A nanobody against ribosomal RNA large subunit methyltransferase H

The surface this nanobody covers on bacterial ribosomal RNA large subunit methyltransferase H consists of two helical stretches and their neighboring loops. It offers small alanines, charged side chains and exposed backbone.

Target sequence: MRVEILMVGKYTDKPYRELVDEYLGRCRGRLAVSVVHCRDEAEIRRRIENAERVVALDERGKVLDSMKFAGWISGILRSGLNKLVICLGPSAGLAADIKAAAHEKLALSSFTLNHQLALLVLAEQLYRGLSILAGEPYHKA

Starting nanobody: QVQLVETGGGLVQPGGSLRLSCTASGFTISKRISTWYRQAPGKQRELVAVILRSGSHANYTDSVRGRFTISRDNTKNMVYLQMNSLKPEDTAVYYCNVIGSDSWGQGTQVTVSS

Here is the predicted structure of the unmutated complex.
Amino acid sequence: MRVEILMVGKYTDKPYRELVDEYLGRCRGRLAVSVVHCRDEAEIRRRIENAERVVALDERGKVLDSMKFAGWISGILRSGLNKLVICLGPSAGLAADIKAAAHEKLALSSFTLNHQLALLVLAEQLYRGLSILAGEPYHKA
Amino acid sequence: QVQLVETGGGLVQPGGSLRLSCTASGFTISKRISTWYRQAPGKQRELVAVILRSGSHANYTDSVRGRFTISRDNTKNMVYLQMNSLKPEDTAVYYCNVIGSDSWGQGTQVTVSS
Repeated sequence: MRVEILMVGKYTDKPYRELVDEYLGRCRGRLAVSVVHCRDEAEIRRRIENAERVVALDERGKVLDSMKFAGWISGILRSGLNKLVICLGPSAGLAADIKAAAHEKLALSSFTLNHQLALLVLAEQLYRGLSILAGEPYHKA
Repeated sequence: QVQLVETGGGLVQPGGSLRLSCTASGFTISKRISTWYRQAPGKQRELVAVILRSGSHANYTDSVRGRFTISRDNTKNMVYLQMNSLKPEDTAVYYCNVIGSDSWGQGTQVTVSS
């Protein structure tokens, strides 16, 4: 099972990159997660064309708490999918056709987040969800 | 060399139905993430419906949800838009496409008038 996070923009801010890589590295062996830095939304369109499942991150999407997000990850892991694509839009939001081509829309927060911070939050929440599913102490409920 | 052909438009009364068809030369449209757009006079082209590549999952703009159905026929390489309960505000030229394409056909005119 692979997860590709698609975002528009260059991979330029080292502190975010290091923290994202740390959290995604902790997911290895349970969920193979990578970040794809797309040149523009046209590249996002090409990549979602070949995806079995597409999720759009959109502030109007469904907001999940950490326990519900862990349940969502569990559903994905049991689905038999080979690849999941998560689209992370710029500050202006994803284009309407990209959002409409998503199987579901999720929100990380009711706050507007810049895209690098949103990526970091997503990476941390993916790891937190896996820890919840494994009964590990990272998430203290 | 990609050409999209929309057919099935016409004049209908409010509450009527039409079925639009979309074919393409140069690729298999029925196996792509396929779209319908519409453009009313003086307005920008707007997304109406999307059907995803696998299964029958589809998404619609709010103003048509419950009234319009996008579908495909892989054996005929066609994509359709069934439009029911048509309203005057649905009057527009309708265009089909696939995600990521900047190539547009001539469209098909739908006019809903009492």

The structures and outcomes described here all come from computation, and none has been checked by experiment. Numbering runs sequentially along each chain, with no antibody scheme, and residues belong to the binder unless marked as the target's. Each step edits the parent, meaning the best design so far, and only edits that improve on it are carried forward.

1. What does Ile33Pro do in CDR1, where isoleucine rests against target Glu49 and Ala101 and hydrogen-bonds to that glutamate through its backbone? The modelled interface deteriorates sharply, and no reliable pose emerges. Proline has no amide hydrogen, so it probably forfeits the bond and may also distort the loop.

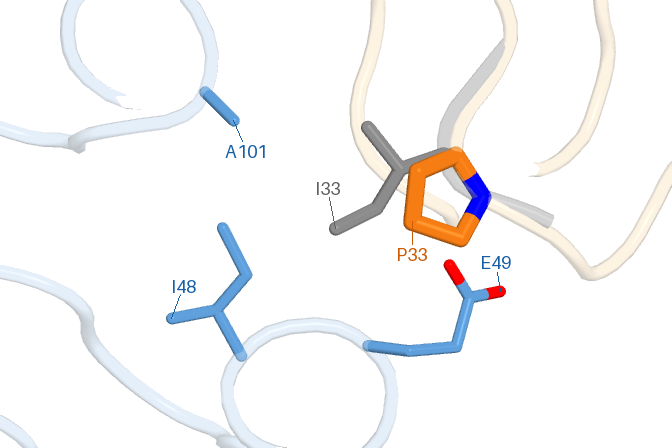
Ile33Pro overlaid on the parent's pose near target Ile48, Glu49 and Ala101, with the old side chain gray, the new one orange and target residues blue. The close-ups each come from a single predicted structure, whose polar contacts are dashed; some don't hold up in repeat predictions, and the text doesn't count them.

2. Asn59 in CDR2 lies against target Ala100 and hydrogen-bonds to the backbone of target Ala100 and Ala102, so how does Asn59Asp fare? The calculation strongly disfavors it and cannot place the binder with confidence. Aspartate keeps the shape but lacks the donor group, a likely handicap beside backbone carbonyls.

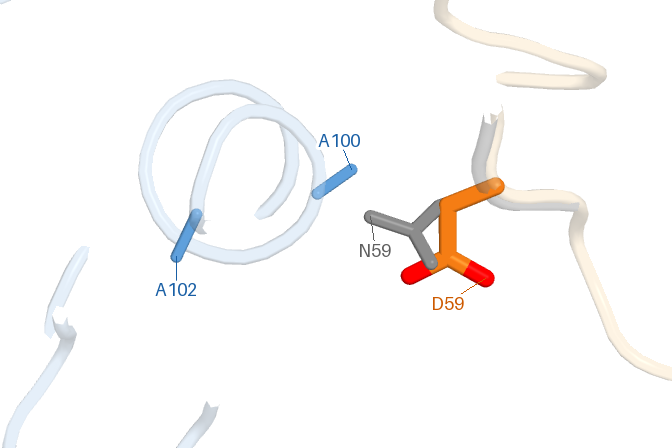
Asn59Asp overlaid on the parent's pose beside target Ala100 and Ala102.

3. What follows from Val50Phe+Gly100Pro, when the CDR2 valine touches target Ala100 and Ala101 and the CDR3 glycine just grazes target Arg45? The pair is predicted to diminish binding greatly, leaving no dependable pose. The ring may crowd the alanines, or proline may bend CDR3 unsuitably.

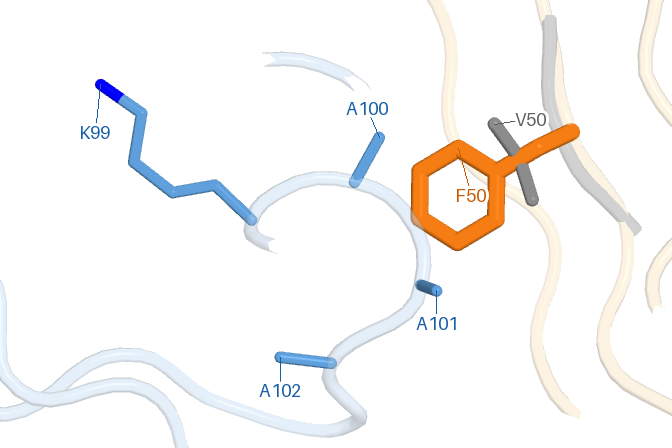
Val50Phe overlaid on the parent's pose near target Lys99 through Ala102.

4. How about Arg53Lys+Gly100Phe, replacing that same glycine and a CDR2 arginine that hydrogen-bonds to the backbone of target Glu49? The modelled interface improves, and this becomes the parent. Lys53 keeps the bond, both new side chains lie against target Glu49, and Tyr37 gains a hydrogen bond to target Asp97. The ring plausibly buries surface that glycine leaves open, although neither edit can be credited alone.

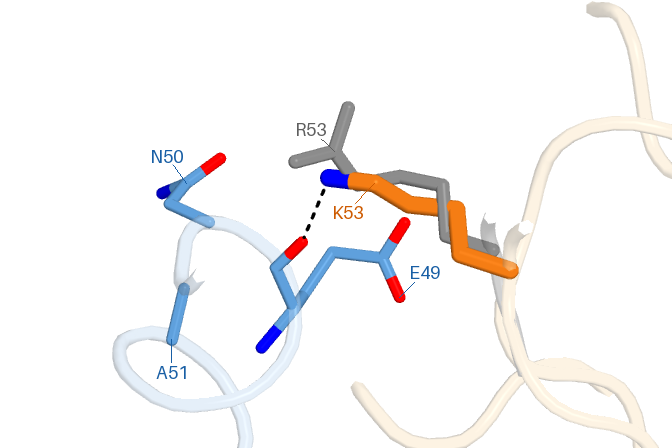
Arg53Lys beside target Glu49, Asn50 and Ala51.

5. Arg32 in CDR1 forms a salt bridge with target Glu49, and Leu52 in CDR2 covers target Ala101 and His103; what does Arg32His+Leu52Ala bring? It is disfavored by the calculation. His32 still touches the glutamate, now with a hydrogen bond, but Ala52 makes no lasting contact. His57 engages target Ala102 and His103, while Tyr37 loses its bond. Losing either the charge pair or the leucine's coverage could be responsible.

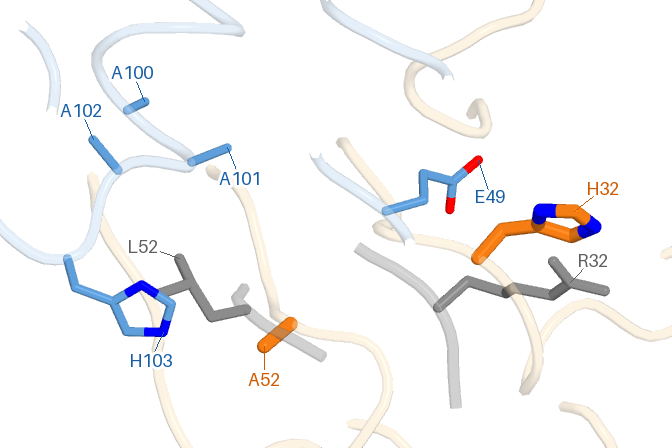
Arg32His+Leu52Ala with target Glu49 and Ala100 through His103.

6. What happens with Val50Ala, which shortens the side chain facing target Ala100 and Ala101? The edit is predicted to boost binding and is kept. Ala50 touches only target Ala100, which framework Leu47 now reaches too, and Lys53 gains a hydrogen bond to target Asn50. A smaller residue may let the binder settle differently against the helix. That apparently outweighs Ile33 releasing target Glu49, Tyr37 losing its bond, and Arg65 nearing the similarly charged target Lys105.

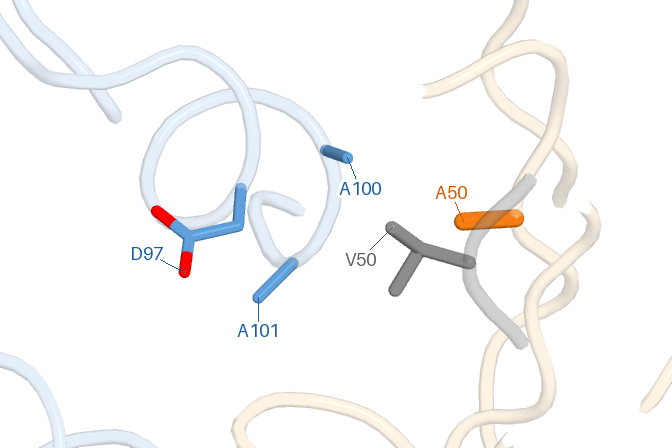
Val50Ala facing target Asp97, Ala100 and Ala101.

7. Ile99 in CDR3 now sits against target Asp97 and Ala101, so what should we expect of Ile99Glu? The modelled interface deteriorates severely, with no trustworthy placement of the binder. A carboxylate would probably be repelled by the aspartate and costly to bury against the alanine.

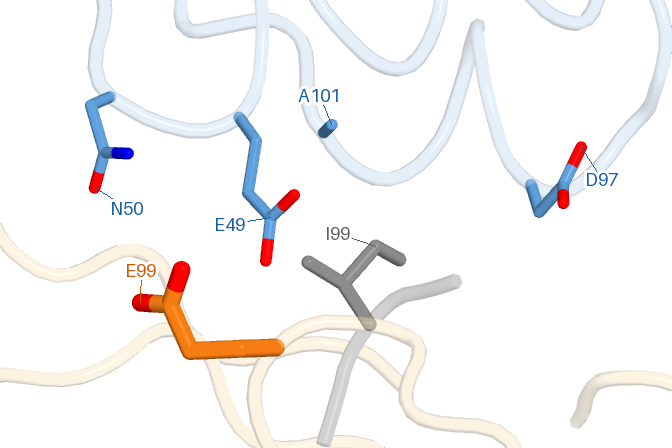
Ile99Glu overlaid on the parent's pose near target Glu49, Asn50, Asp97 and Ala101.

8. Where does Ser30Asn+Lys53Arg lead, given that Ser30 in CDR1 has no stable contact and Lys53 bonds to target Asn50 and the backbone of target Glu49? Predicted binding is greatly diminished. Asn30 stays clear of the target, while Arg53 leaves the glutamate for the side chain and backbone of target Asn50. That shift may matter, but the contacts hardly explain so large a loss.

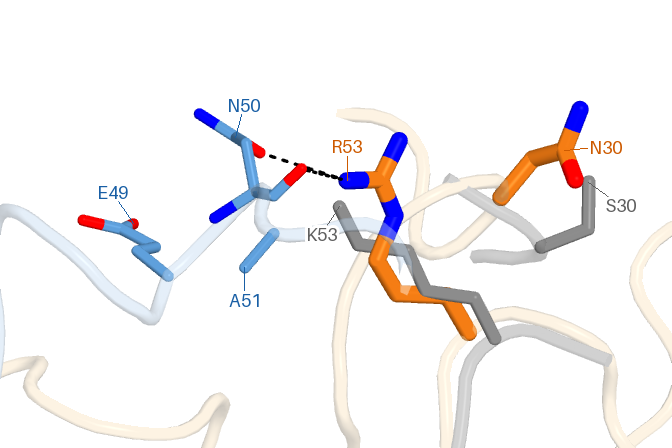
Ser30Asn+Lys53Arg with target Glu49, Asn50 and Ala51.

9. What of Leu52Ile+Phe100Leu, where the leucine covers target Ala101 and His103 and the ring now spans target Arg45, Ile48, Glu49, Asp97 and Ile98? The pair is heavily disfavored by the calculation. Ile52 keeps the same partners and Ile33 regains target Glu49, but Leu100 reaches only target Arg45, Arg46 and Glu49. Losing the ring's bridge between the helices is a plausible cause, though Ile52 may contribute.

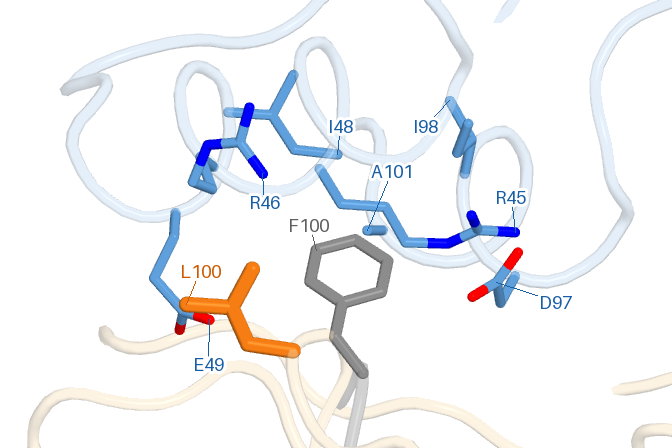
Phe100Leu among target Arg45, Arg46, Ile48, Glu49, Asp97, Ile98 and Ala101.

10. Ser101 in CDR3 has no persistent partner on the target; does Ser101Thr matter? It is predicted to diminish binding steeply, and no convincing pose remains. The contacts offer no explanation, though a branched residue might alter the loop beside Phe100.

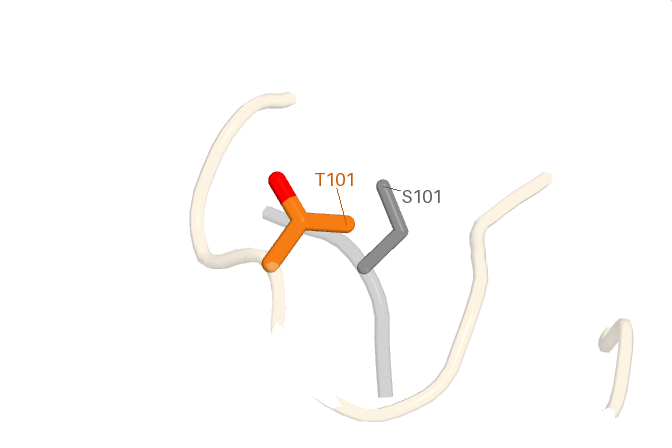
Ser101Thr, with no target residue near enough to draw.

11. What does Phe100Tyr do by adding a hydroxyl to the ring that touches both target helices? The modelled interface deteriorates greatly. Tyr100 touches only target Arg45 and Arg46, while Ile99 picks up target Arg45, Ile48 and Glu49. The hydroxyl probably fits poorly where the plain ring sits, displacing CDR3.

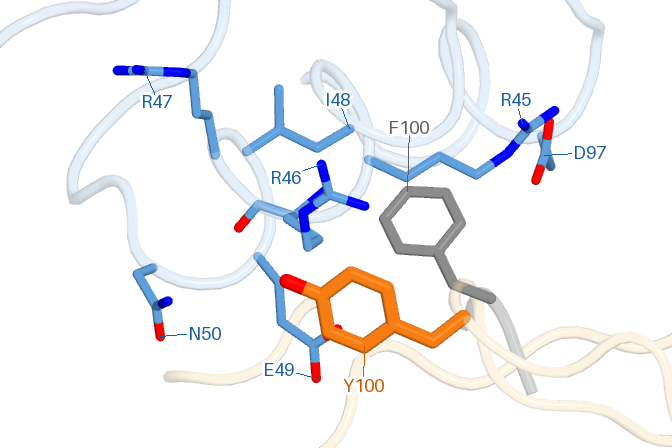
Phe100Tyr near target Arg45 through Asn50 and Asp97.

12. How does Asn59Glu+Ile99Thr fare, changing the asparagine bonded to the target backbone and the isoleucine against target Asp97 and Ala101? The calculation disfavors it by a wide margin and finds no reliable arrangement. Glutamate lacks the side-chain donor and threonine offers less nonpolar surface, so either could be at fault.

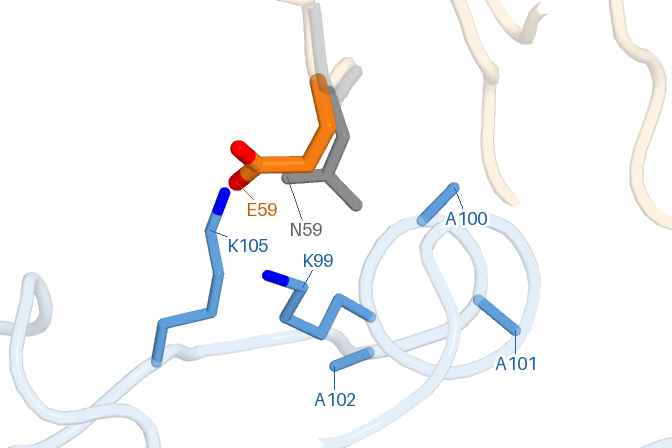
Asn59Glu overlaid on the parent's pose near target Lys99 through Ala102 and Lys105.

13. His57 in CDR2 touches target His103 and bonds to its backbone, while Asp102 in CDR3 has no regular partner; what comes of His57Ile+Asp102Asn? The calculation favors the pair, which passes into the parent. Ile57 rests on target His103 without the hydrogen bond, and Asn102 remains out of contact. A better nonpolar fit or the removal of a negative charge may help, but the two are not separated here.

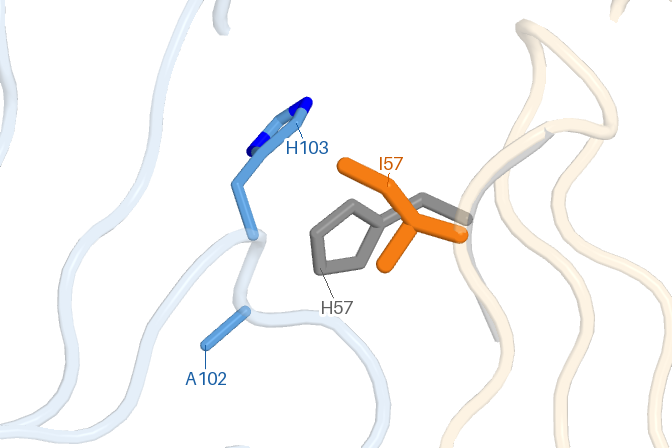
His57Ile beside target Ala102 and His103.

14. What is the effect of Ser30Asn+Ile33Asn, with the serine still off the interface and the isoleucine against target Ala101? The modelled interface deteriorates. Asn30 finds no partner, Asn33 only brushes target Glu49 and Ala101, and Leu47 leaves target Asp97. Reduced nonpolar contact at position 33 seems a likely reason.

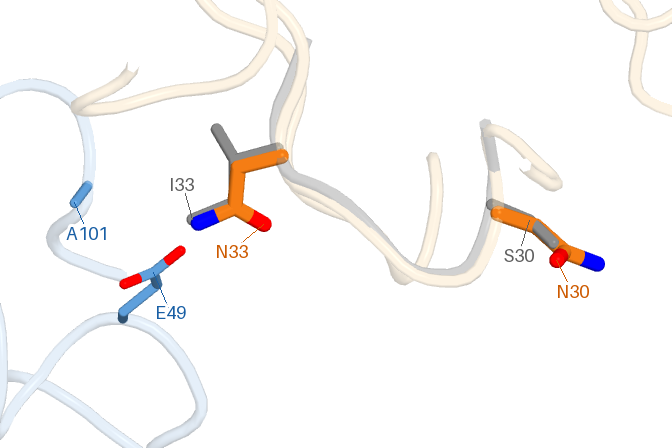
Ser30Asn+Ile33Asn with target Glu49 and Ala101.

15. And Ile33Asn alone, at that same contact with target Ala101? It too is predicted to diminish binding. Asn33 again merely skims target Glu49 and Ala101, so this edit suffices for a loss, presumably because an amide suits the alanine's methyl group less well than a hydrocarbon does.

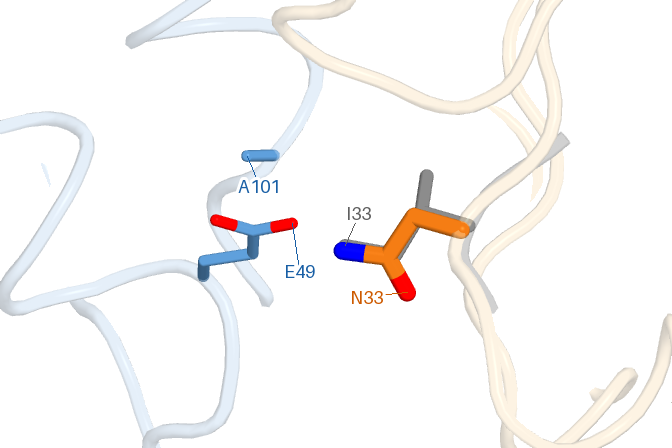
Ile33Asn beside target Glu49 and Ala101.

16. How does Asn59Thr play out where the amide bonds to the backbone of target Ala100 and Ala102? It is strongly disfavored by the calculation, and the binder's position becomes uncertain. Threonine can donate a hydrogen bond but is shorter and branched. Together with the acidic replacements, this suggests that the site needs both asparagine's donor group and its reach.

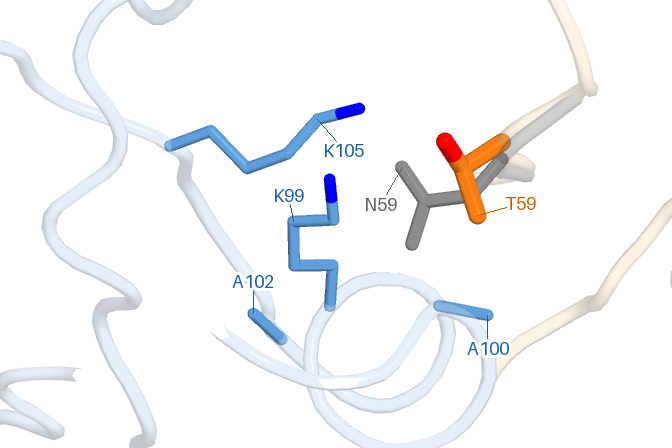
Asn59Thr overlaid on the parent's pose near target Lys99, Ala100, Ala102 and Lys105.

17. What about Leu52Asn+Phe100Trp, replacing the leucine on target Ala101 and His103 and the ring between the helices? The modelled interface deteriorates sharply. Trp100 keeps most of the ring's partners and hydrogen-bonds to target Asp97, but misses target Ile98. Asn52 falls out of contact, and Leu47 trades target Asp97 and Ala100 for target Ala96. The missing leucine, the bulkier ring or both may be to blame.

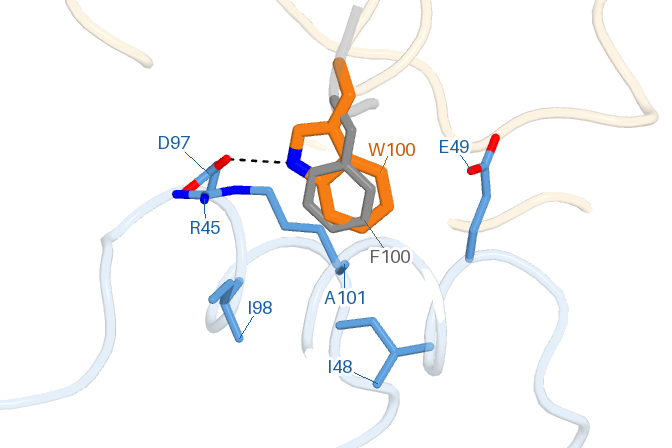
Phe100Trp among target Arg45, Ile48, Glu49, Asp97, Ile98 and Ala101.

18. Neither Lys31 nor Ser34 in CDR1 consistently touches the target, so what does Lys31Glu+Ser34Met do? Predicted binding is essentially unchanged, and the parent stays. Glu31 grazes target Asn50 and Met34 finds no partner, while Lys53 loses its bond to target Asn50 and Leu47 shifts from target Asp97 to Ala96. The edited side chains probably contribute little to the interface.

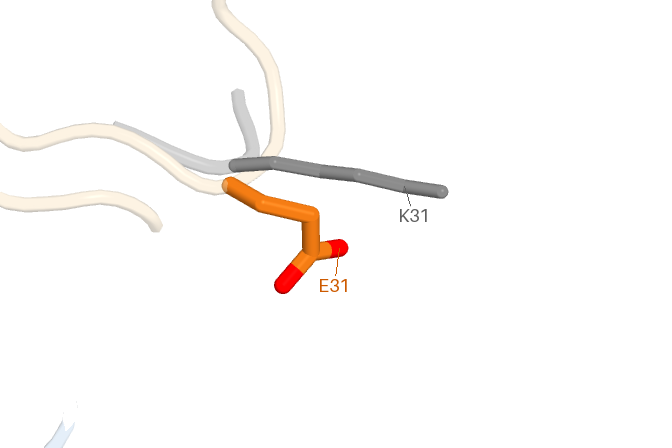
Lys31Glu, with no target residue near enough to draw.

The best design comes from step 13 and carries Val50Ala+Arg53Lys+His57Ile+Gly100Phe+Asp102Asn. The calculation favors it greatly over the start and models its interface with confidence.

Final nanobody: QVQLVETGGGLVQPGGSLRLSCTASGFTISKRISTWYRQAPGKQRELVAAILKSGSIANYTDSVRGRFTISRDNTKNMVYLQMNSLKPEDTAVYYCNVIFSNSWGQGTQVTVSS

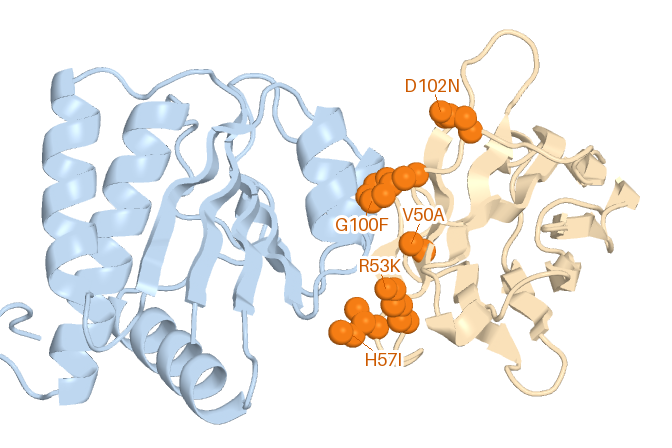
The whole final complex, with the target pale blue, the binder pale orange and side chains that differ from the start as orange spheres.

What, then, does this target want? The predictions favor nonpolar cover for target Ala100, Ala101 and His103, supplied by Ile33, Leu47, Leu52, Ile57 and Ile99, with a small alanine at position 50. They favor phenylalanine at position 100, spanning both helices and reaching target Ile48 and Ile98. Among polar contacts, the clearest preference is for Asn59 against the target backbone. Lys53 bonds to target Glu49 and Asn50, though it is judged only in paired edits, and framework Asp62 forms a salt bridge with target Arg60 that no step probes.

The predictions argue against proline or asparagine at position 33, aspartate or threonine at 59, glutamate at 99, tyrosine at 100 and threonine at 101. Every pair that replaces Leu52 or Phe100 is also disfavored, so even conservative edits around this patch deserve caution.